A leucine on one strand of the minor tail protein lay beneath both contacting helices of a 64-residue minibinder, at a site that ran from acidic strand residues to a pair of tyrosines and a glycine-containing loop.

Target sequence: MCWGRLGAGAGGWTPYTPTFTASGGGAALGNGLMDAEYTLNGDECHLRISFVAGSSTTFGTGGLRWGLPFTAAALPHASMFWAGSAMCSDTGLAYYPGMCRITGGVGYLVGISTTTAAGSTPTEWRPATPFTWATGDYASFGITYRIA

Starting binder sequence: MSLYDFMMDFAKKFGEEEMKKNPMFAAILEAARTGSMSSQEMVRAMIRFDEENFEELARRKRKA

Modelled complex:
Amino acid sequence: MCWGRLGAGAGGWTPYTPTFTASGGGAALGNGLMDAEYTLNGDECHLRISFVAGSSTTFGTGGLRWGLPFTAAALPHASMFWAGSAMCSDTGLAYYPGMCRITGGVGYLVGISTTTAAGSTPTEWRPATPFTWATGDYASFGITYRIA
Amino acid sequence: MSLYDFMMDFAKKFGEEEMKKNPMFAAILEAARTGSMSSQEMVRAMIRFDEENFEELARRKRKA
């Protein structure tokens, strides 16, 4: 009797496997690992993703992207986004708190550094940002967004 | 590649023999070896391991 986005997931979380890509291509999860899940409240999606890079994970070029379970609703302006929290770790060396964001209408989220060195613009997470990603490095994201 | 191989590749980064002596790491590695851990459970275990052993990992990384 449950309709898709109505009530079916109340109190429960649905696991899914995010895709892992980069805006310039060449990223692949390889033997990296994902632990991700979402729950719906109507068209509101609450999402948690954790990612651990493996020895065969490749990061490609450009901004790193983690796939959403559902495409995000459009937003009226390109400077608007769905915003969330993130943290990543250069394992055994440092933690990097940050944000994540979803551009309206896209199917992925990106990480954003809050500790941009010498620059005035927050830096999107890339193969060498906020550190050079390698085996065992990890990220976690939390965000709420509206489904298209 | 098995979750055991994943864990062994991680251990090589931080000093394989010393990592195997860590009781928490050894327990995770044994669960991976026997196939009693899912990929999702491994993600959670790895992140918790880093949290609880951050100082030890940092020390080993500086020596590498």

Binder L3 and F6 in helix 1, and M42 and V43 in helix 4, rested on that leucine, target L33. Further along helix 4, binder R44 paired with target D35, and binder F54 covered target G92 to Y95. All structures and effects were computed, and none was measured in an experiment. Each mutant was built on and compared with the reference, the best design up to that point.

With L3M, the modelled interface deteriorated sharply. Binder L3 had packed against target L33, and the mutant could not be placed on the target with confidence. A branched leucine may have suited this spot better than a flexible methionine, although the contacts did not explain so large an effect.

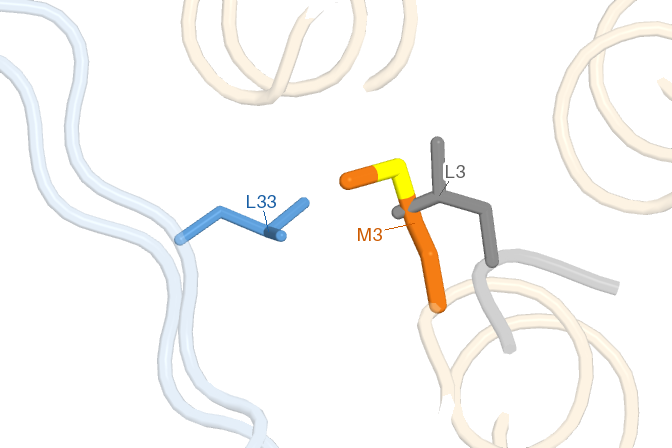
L3M is shown beside target L33, with the old side chain in gray, the new one in orange and target residues in blue. Throughout, dashed lines are the polar contacts of just the one model drawn; the discussion ignores those that don't recur across predictions.

The combination of K13R, D50Q and K61Q was inferior by the score and yielded no reliable pose. Binder K13 and K61 had formed salt bridges with target D137 and D90, respectively, while binder D50 had hydrogen-bonded to target S89, Y95, Y138 and the G92 backbone. Several polar interactions were thus at stake, and no single substitution could be blamed.

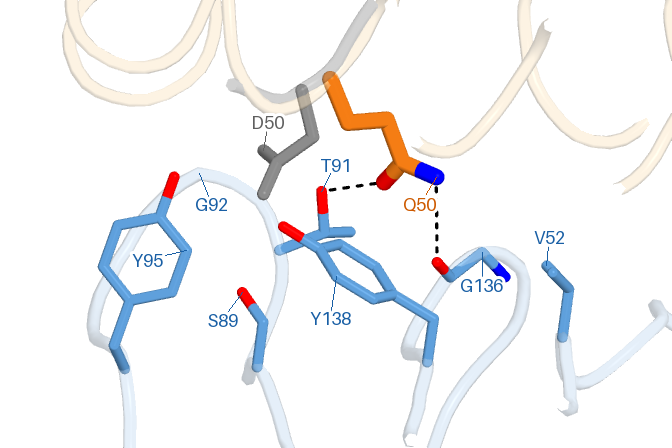
D50Q is shown with target S89, T91, G92, Y95 and Y138.

S2K, D5E and D50M together improved the modelled interface and were carried forward. Binder M50 gave up the aspartate's hydrogen bonds and packed against target V52, T91 and Y138, whereas binder K2 and E5 only grazed the target around N31. Binder I47 also reached target V52 and binder E51 bonded to target Y95, though binder L3 left target L33. Replacing a charge with a nonpolar side chain among valine and tyrosine was a plausible source of the gain, but it was not tested alone.

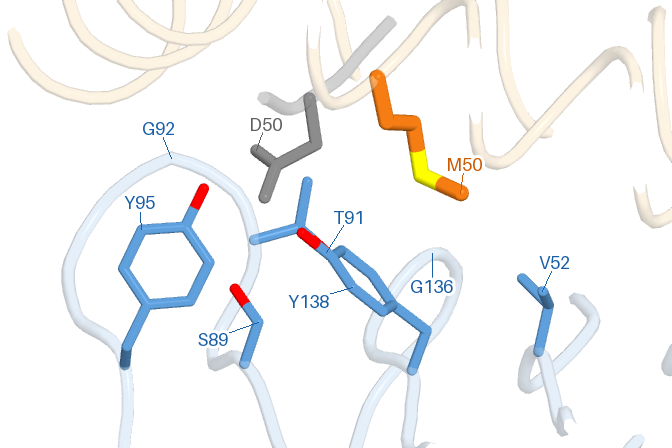
D50M is shown with target V52, T91 and Y138.

V43A was predicted to stabilize the complex and entered the reference. The binder's alanine retained the valine's contacts with target L33, M34 and D35, and binder M50 now also touched target G136. The smaller side chain presumably let helix 4 settle more comfortably against the strand.

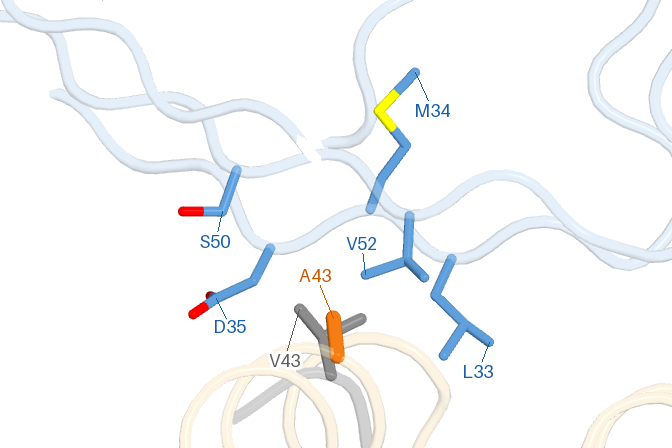
V43A is shown against target L33, M34 and D35.

K61Q was predicted to be harmless, without bettering the reference. The binder's glutamine kept the hydrogen bond to the target T91 backbone but lost the salt bridge with target D90 and the packing on L93. That ion pair, near the end of the helix, therefore appeared dispensable.

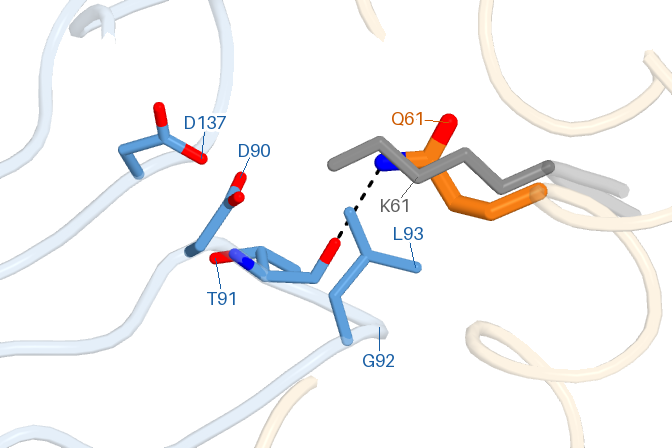
K61Q is shown with target D90, T91 and L93.

When E5F, F54M and K61V were combined, the modelled interface deteriorated. Binder M54 touched target G92 and Y95 but no longer L93 or A94, and binder V61 lay on target L93 without either of the lysine's polar bonds. Binder F5 merely brushed target N31 and S55, offering little in return. Any of these changes could have contributed.

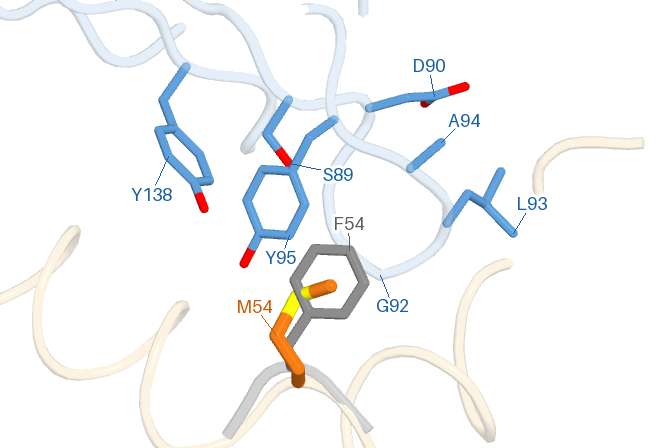
F54M is shown with target G92, L93, A94 and Y95.

R44Y was predicted to be harmful. Binder R44 had packed on target D35 and formed a salt bridge with it, whereas the tyrosine lay against target R5 instead. Losing the ion pair apparently outweighed any relief from removing a positive charge near target R48.

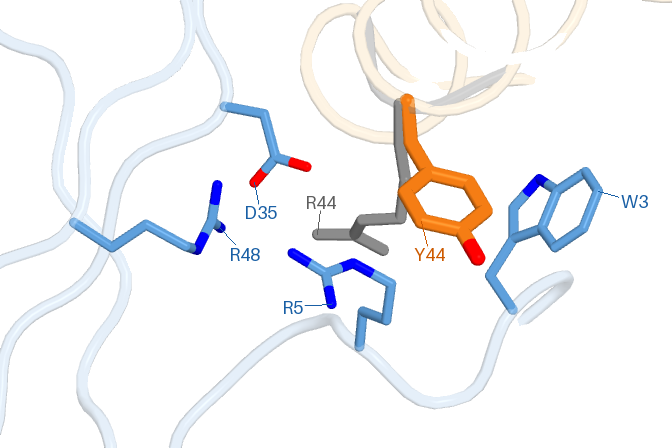
R44Y is shown with target R5, D35 and R48.

The pair F14L and A43M was far inferior by the score, and no dependable binding mode emerged. Binder F14 had only skimmed target T91 and T135, while binder A43 sat directly on target L33 to D35. Crowding by methionine would agree with the earlier gain from alanine, although a contribution from F14L could not be excluded.

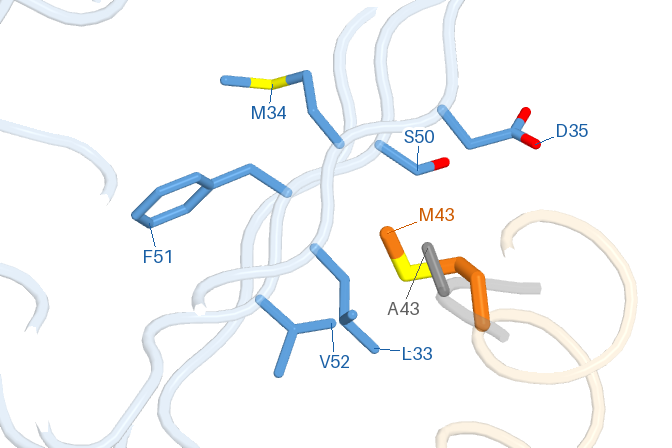
A43M is shown with target L33, M34, D35, S50 and V52.

Q40R with A58K was superior by the score, and both were retained. Binder Q40 had packed on target D35 and bonded to the A36 backbone. The arginine exchanged that bond for salt bridges with target D35 and E37 and added packing on P15, despite the nearby target R48. Binder K58 rested on target G92 as the alanine had. Charge complementarity offered a reasonable explanation, but the two substitutions were not separated.

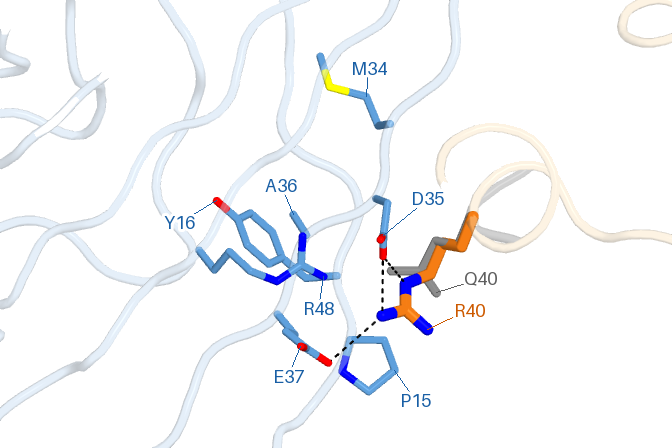
Q40R is shown with target P15, D35, E37 and R48.

K2S left the modelled interface essentially unchanged and was not adopted. Binder K2 had come to pack on target N31, which the serine scarcely reached. This contact at the start of helix 1 seemed to matter little.

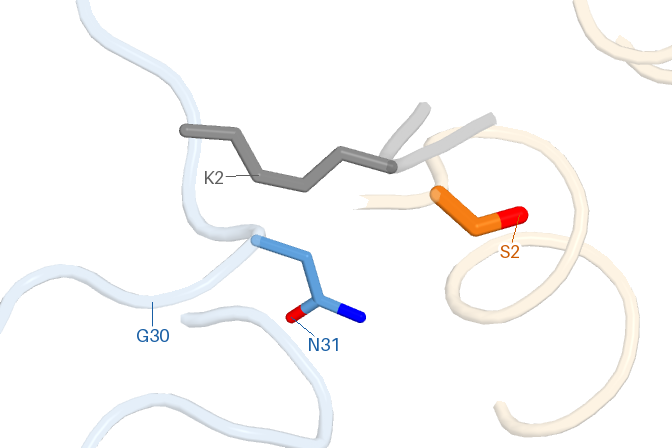
K2S is shown beside target G30 and N31.

R44Y combined with K61L was predicted to destabilize the complex severely, and its pose was uncertain. The substitutions removed the binder's charges facing target D35 and D90, along with the lysine's bond to the target T91 backbone. R44Y had already been unfavorable alone, and the larger loss here suggested an added cost from leucine, albeit in a different reference.

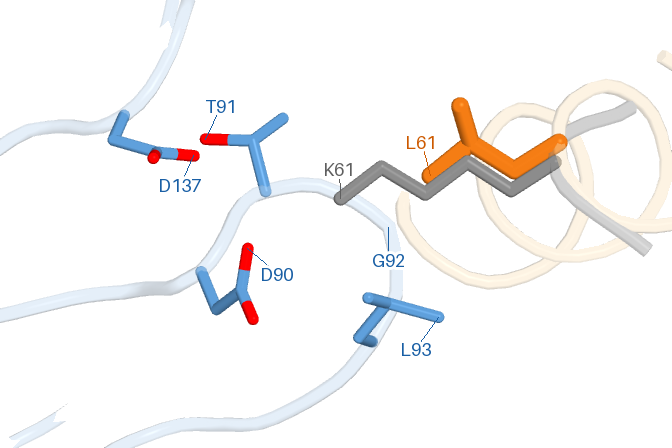
K61L is shown with target D90, T91 and G92.

E51A was neutral by the score, so the reference stood. Binder E51 had packed against target Y95 and Y138 and hydrogen-bonded to both, while alanine made only slight contact. The bonds perhaps did little more than repay the cost of taking a carboxylate out of water.

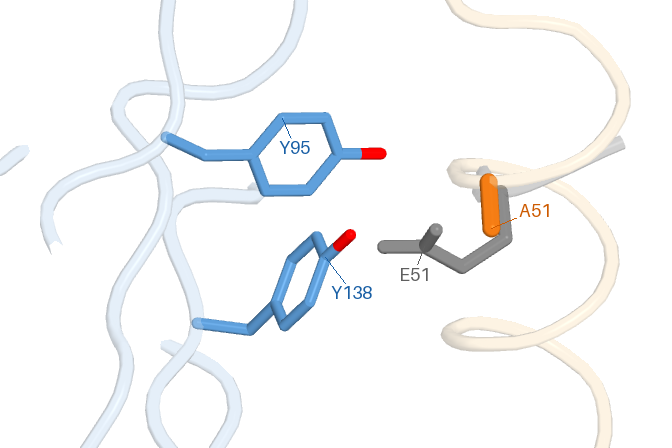
E51A is shown with target Y95 and Y138.

With S39N the modelled interface improved, and the mutant became the reference. Binder S39 had hardly reached target L33 and M34. Asparagine packed on L33 and hydrogen-bonded to the target backbone at G32 and M34, while the packing of binder K2 on target N31 was lost. The longer amide, both a donor and an acceptor, seemed well matched to the strand's available backbone groups.

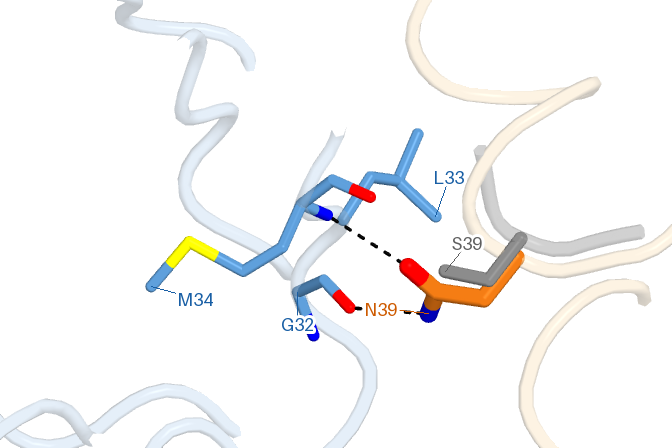
S39N is shown with target G32, L33 and M34.

E5H, K13N and R40I were jointly predicted to be very harmful, leaving no trustworthy pose. Isoleucine could not reproduce the salt bridges of binder R40 with target D35 and E37, and asparagine may have been too short to replace binder K13 at the target T135 backbone. Binder E5 had been peripheral, but the individual effects remained unresolved.

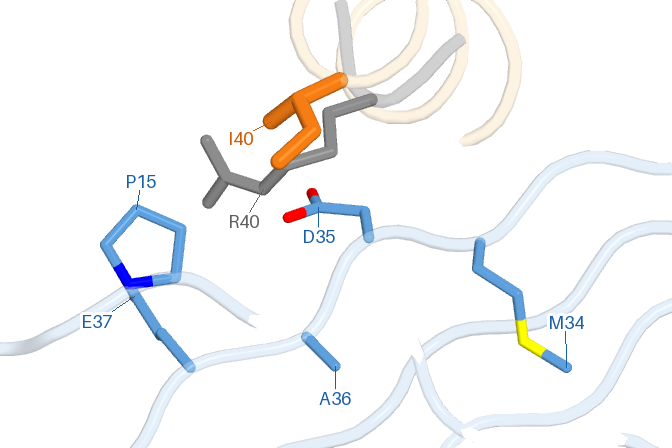
R40I is shown with target P15, D35 and E37.

R40Q with F54H was about equal by the score and was set aside. The binder's glutamine hydrogen-bonded to target D35 and the A36 backbone in place of the salt bridges, and binder H54 kept only target Y95 from the phenylalanine's wider footprint. Unless the two effects cancelled, a neutral hydrogen-bonding residue sufficed at position 40 and a smaller ring at 54. This also cautioned against crediting arginine alone for the earlier gain.

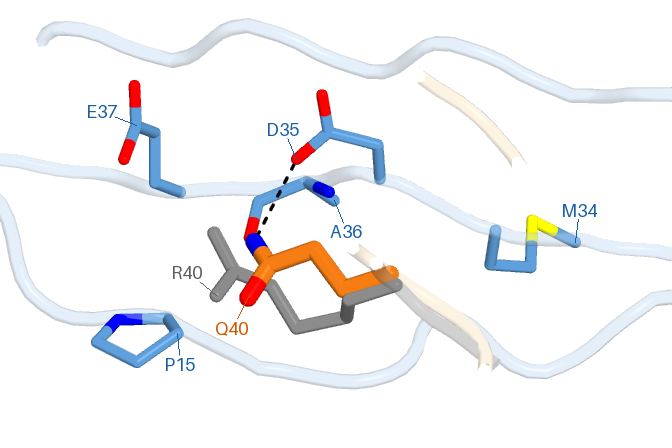
R40Q is shown with target D35, A36 and E37.

The modelled interface deteriorated greatly with F6I, F14V and E51D, and the binder's placement became unreliable. Binder F6 had spanned target N31, L33, V52, G54 and T135, a breadth that isoleucine would be unlikely to cover. Binder F14 had packed on target T91, and binder E51 on the two tyrosines. Since position 51 had tolerated alanine, the lost rings were the likelier cause, though aspartate could have carried its own penalty.

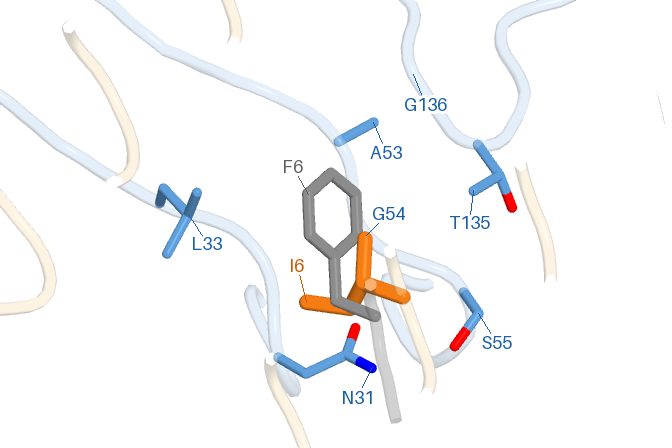
F6I is shown with target N31, L33, G54 and T135.

R44I was predicted to destabilize the complex. The binder's isoleucine still packed on target D35 but could not form the salt bridge. Together with the tyrosine result, this implied that position 44 needed to answer the aspartate's charge and that contact alone was insufficient.

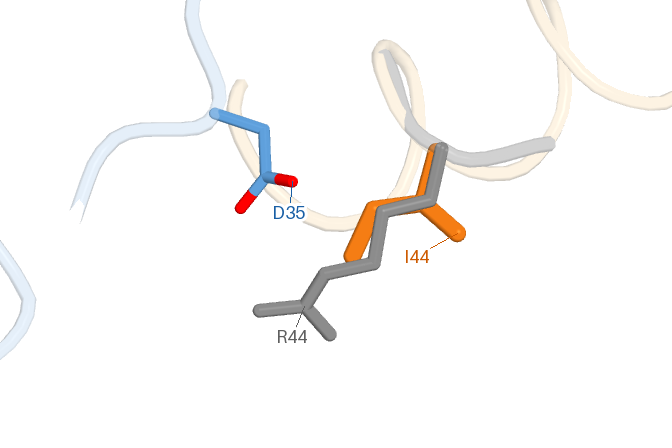
R44I is shown beside target D35.

E51Q and L57V made no appreciable difference to the score and were not kept. Binder Q51 only grazed target Y95 and Y138, and binder V57 lost the leucine's marginal contact with target T91 and G92. Binder F54 shifted from target L93 and Y95 toward T91, and binder K61 lost its salt bridge with target D90, while binder K2 and K13 gained packing. The end of helix 4 seemed able to rearrange at little cost.

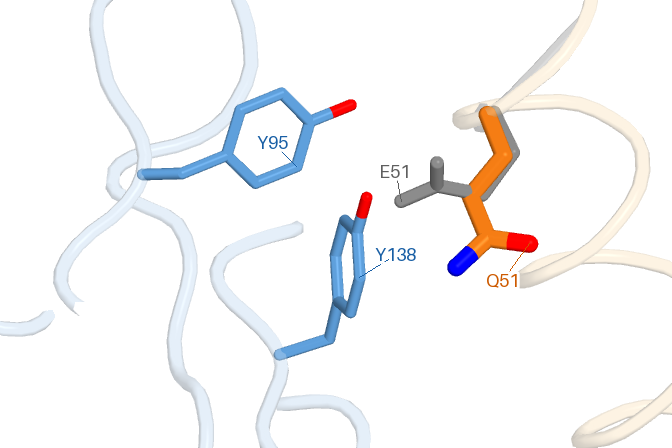
E51Q is shown with target Y95 and Y138.

The mutant bearing K2R, M42Y and K61L was markedly inferior by the score. Binder R2 gained hydrogen bonds at target G30 and N31, and binder Y42 packed on target L33 as methionine had. Binder L61 lay on target G92 and L93 but lost the polar bonds to D90 and T91. Glutamine had managed without the salt bridge, so the lost backbone bond or the bulk of tyrosine was more suspect, but the contacts did not settle the matter.

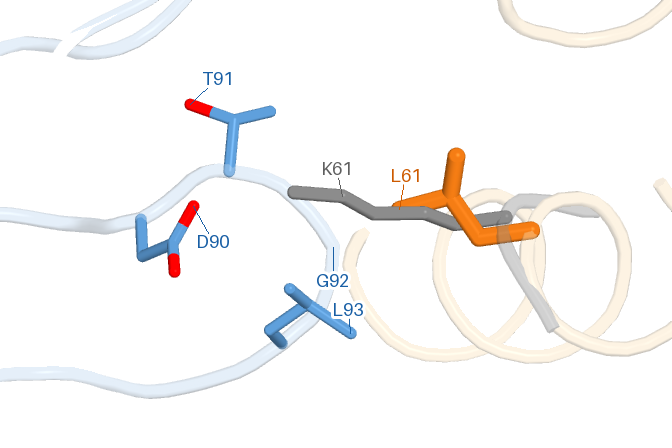
K61L is shown with target D90, T91, G92 and L93.

The best design overall was the reference established by S39N. It carried S2K, D5E, S39N, Q40R, V43A, D50M and A58K, had a confidently modelled interface, and was far superior to the starting design by the score.

Final binder sequence: MKLYEFMMDFAKKFGEEEMKKNPMFAAILEAARTGSMSNREMARAMIRFMEENFEELKRRKRKA

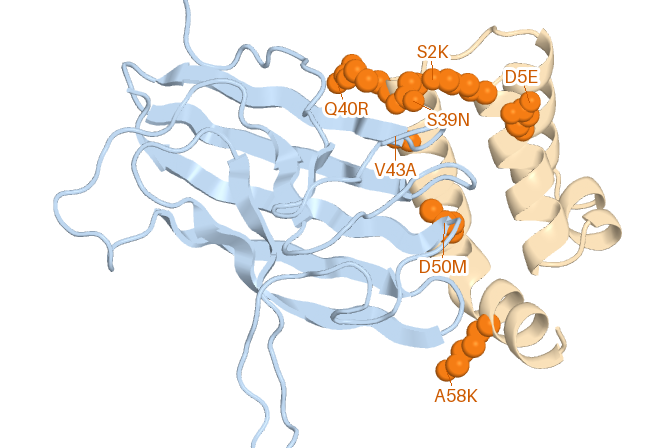
The final complex is shown with the target in pale blue, the binder in pale orange and the side chains that differ from the start as orange spheres.

For this target, the predictions favored a close fit of helix 4 along the L33 to D35 strand, with asparagine at binder position 39 to bond to the backbone, a small residue at 43, and arginine at 44 to pair with target D35. Each preference was supported by a single substitution. Combined substitutions pointed, less firmly, to methionine at binder position 50 against target V52 and Y138, phenylalanine at 6 over target L33 and V52, a ring at 54 beside target Y95, and arginine or glutamine at 40. Lysine or glutamine at 61 preserved the bond to the target T91 backbone, while positions 2, 51 and 57 tolerated the smaller residues tried. The predictions argued against bulk at 43 and against tyrosine or isoleucine at 44. With less certainty, they also disfavored aliphatic residues at 40 and 61, and replacement of the binder's phenylalanines at 6 and 14.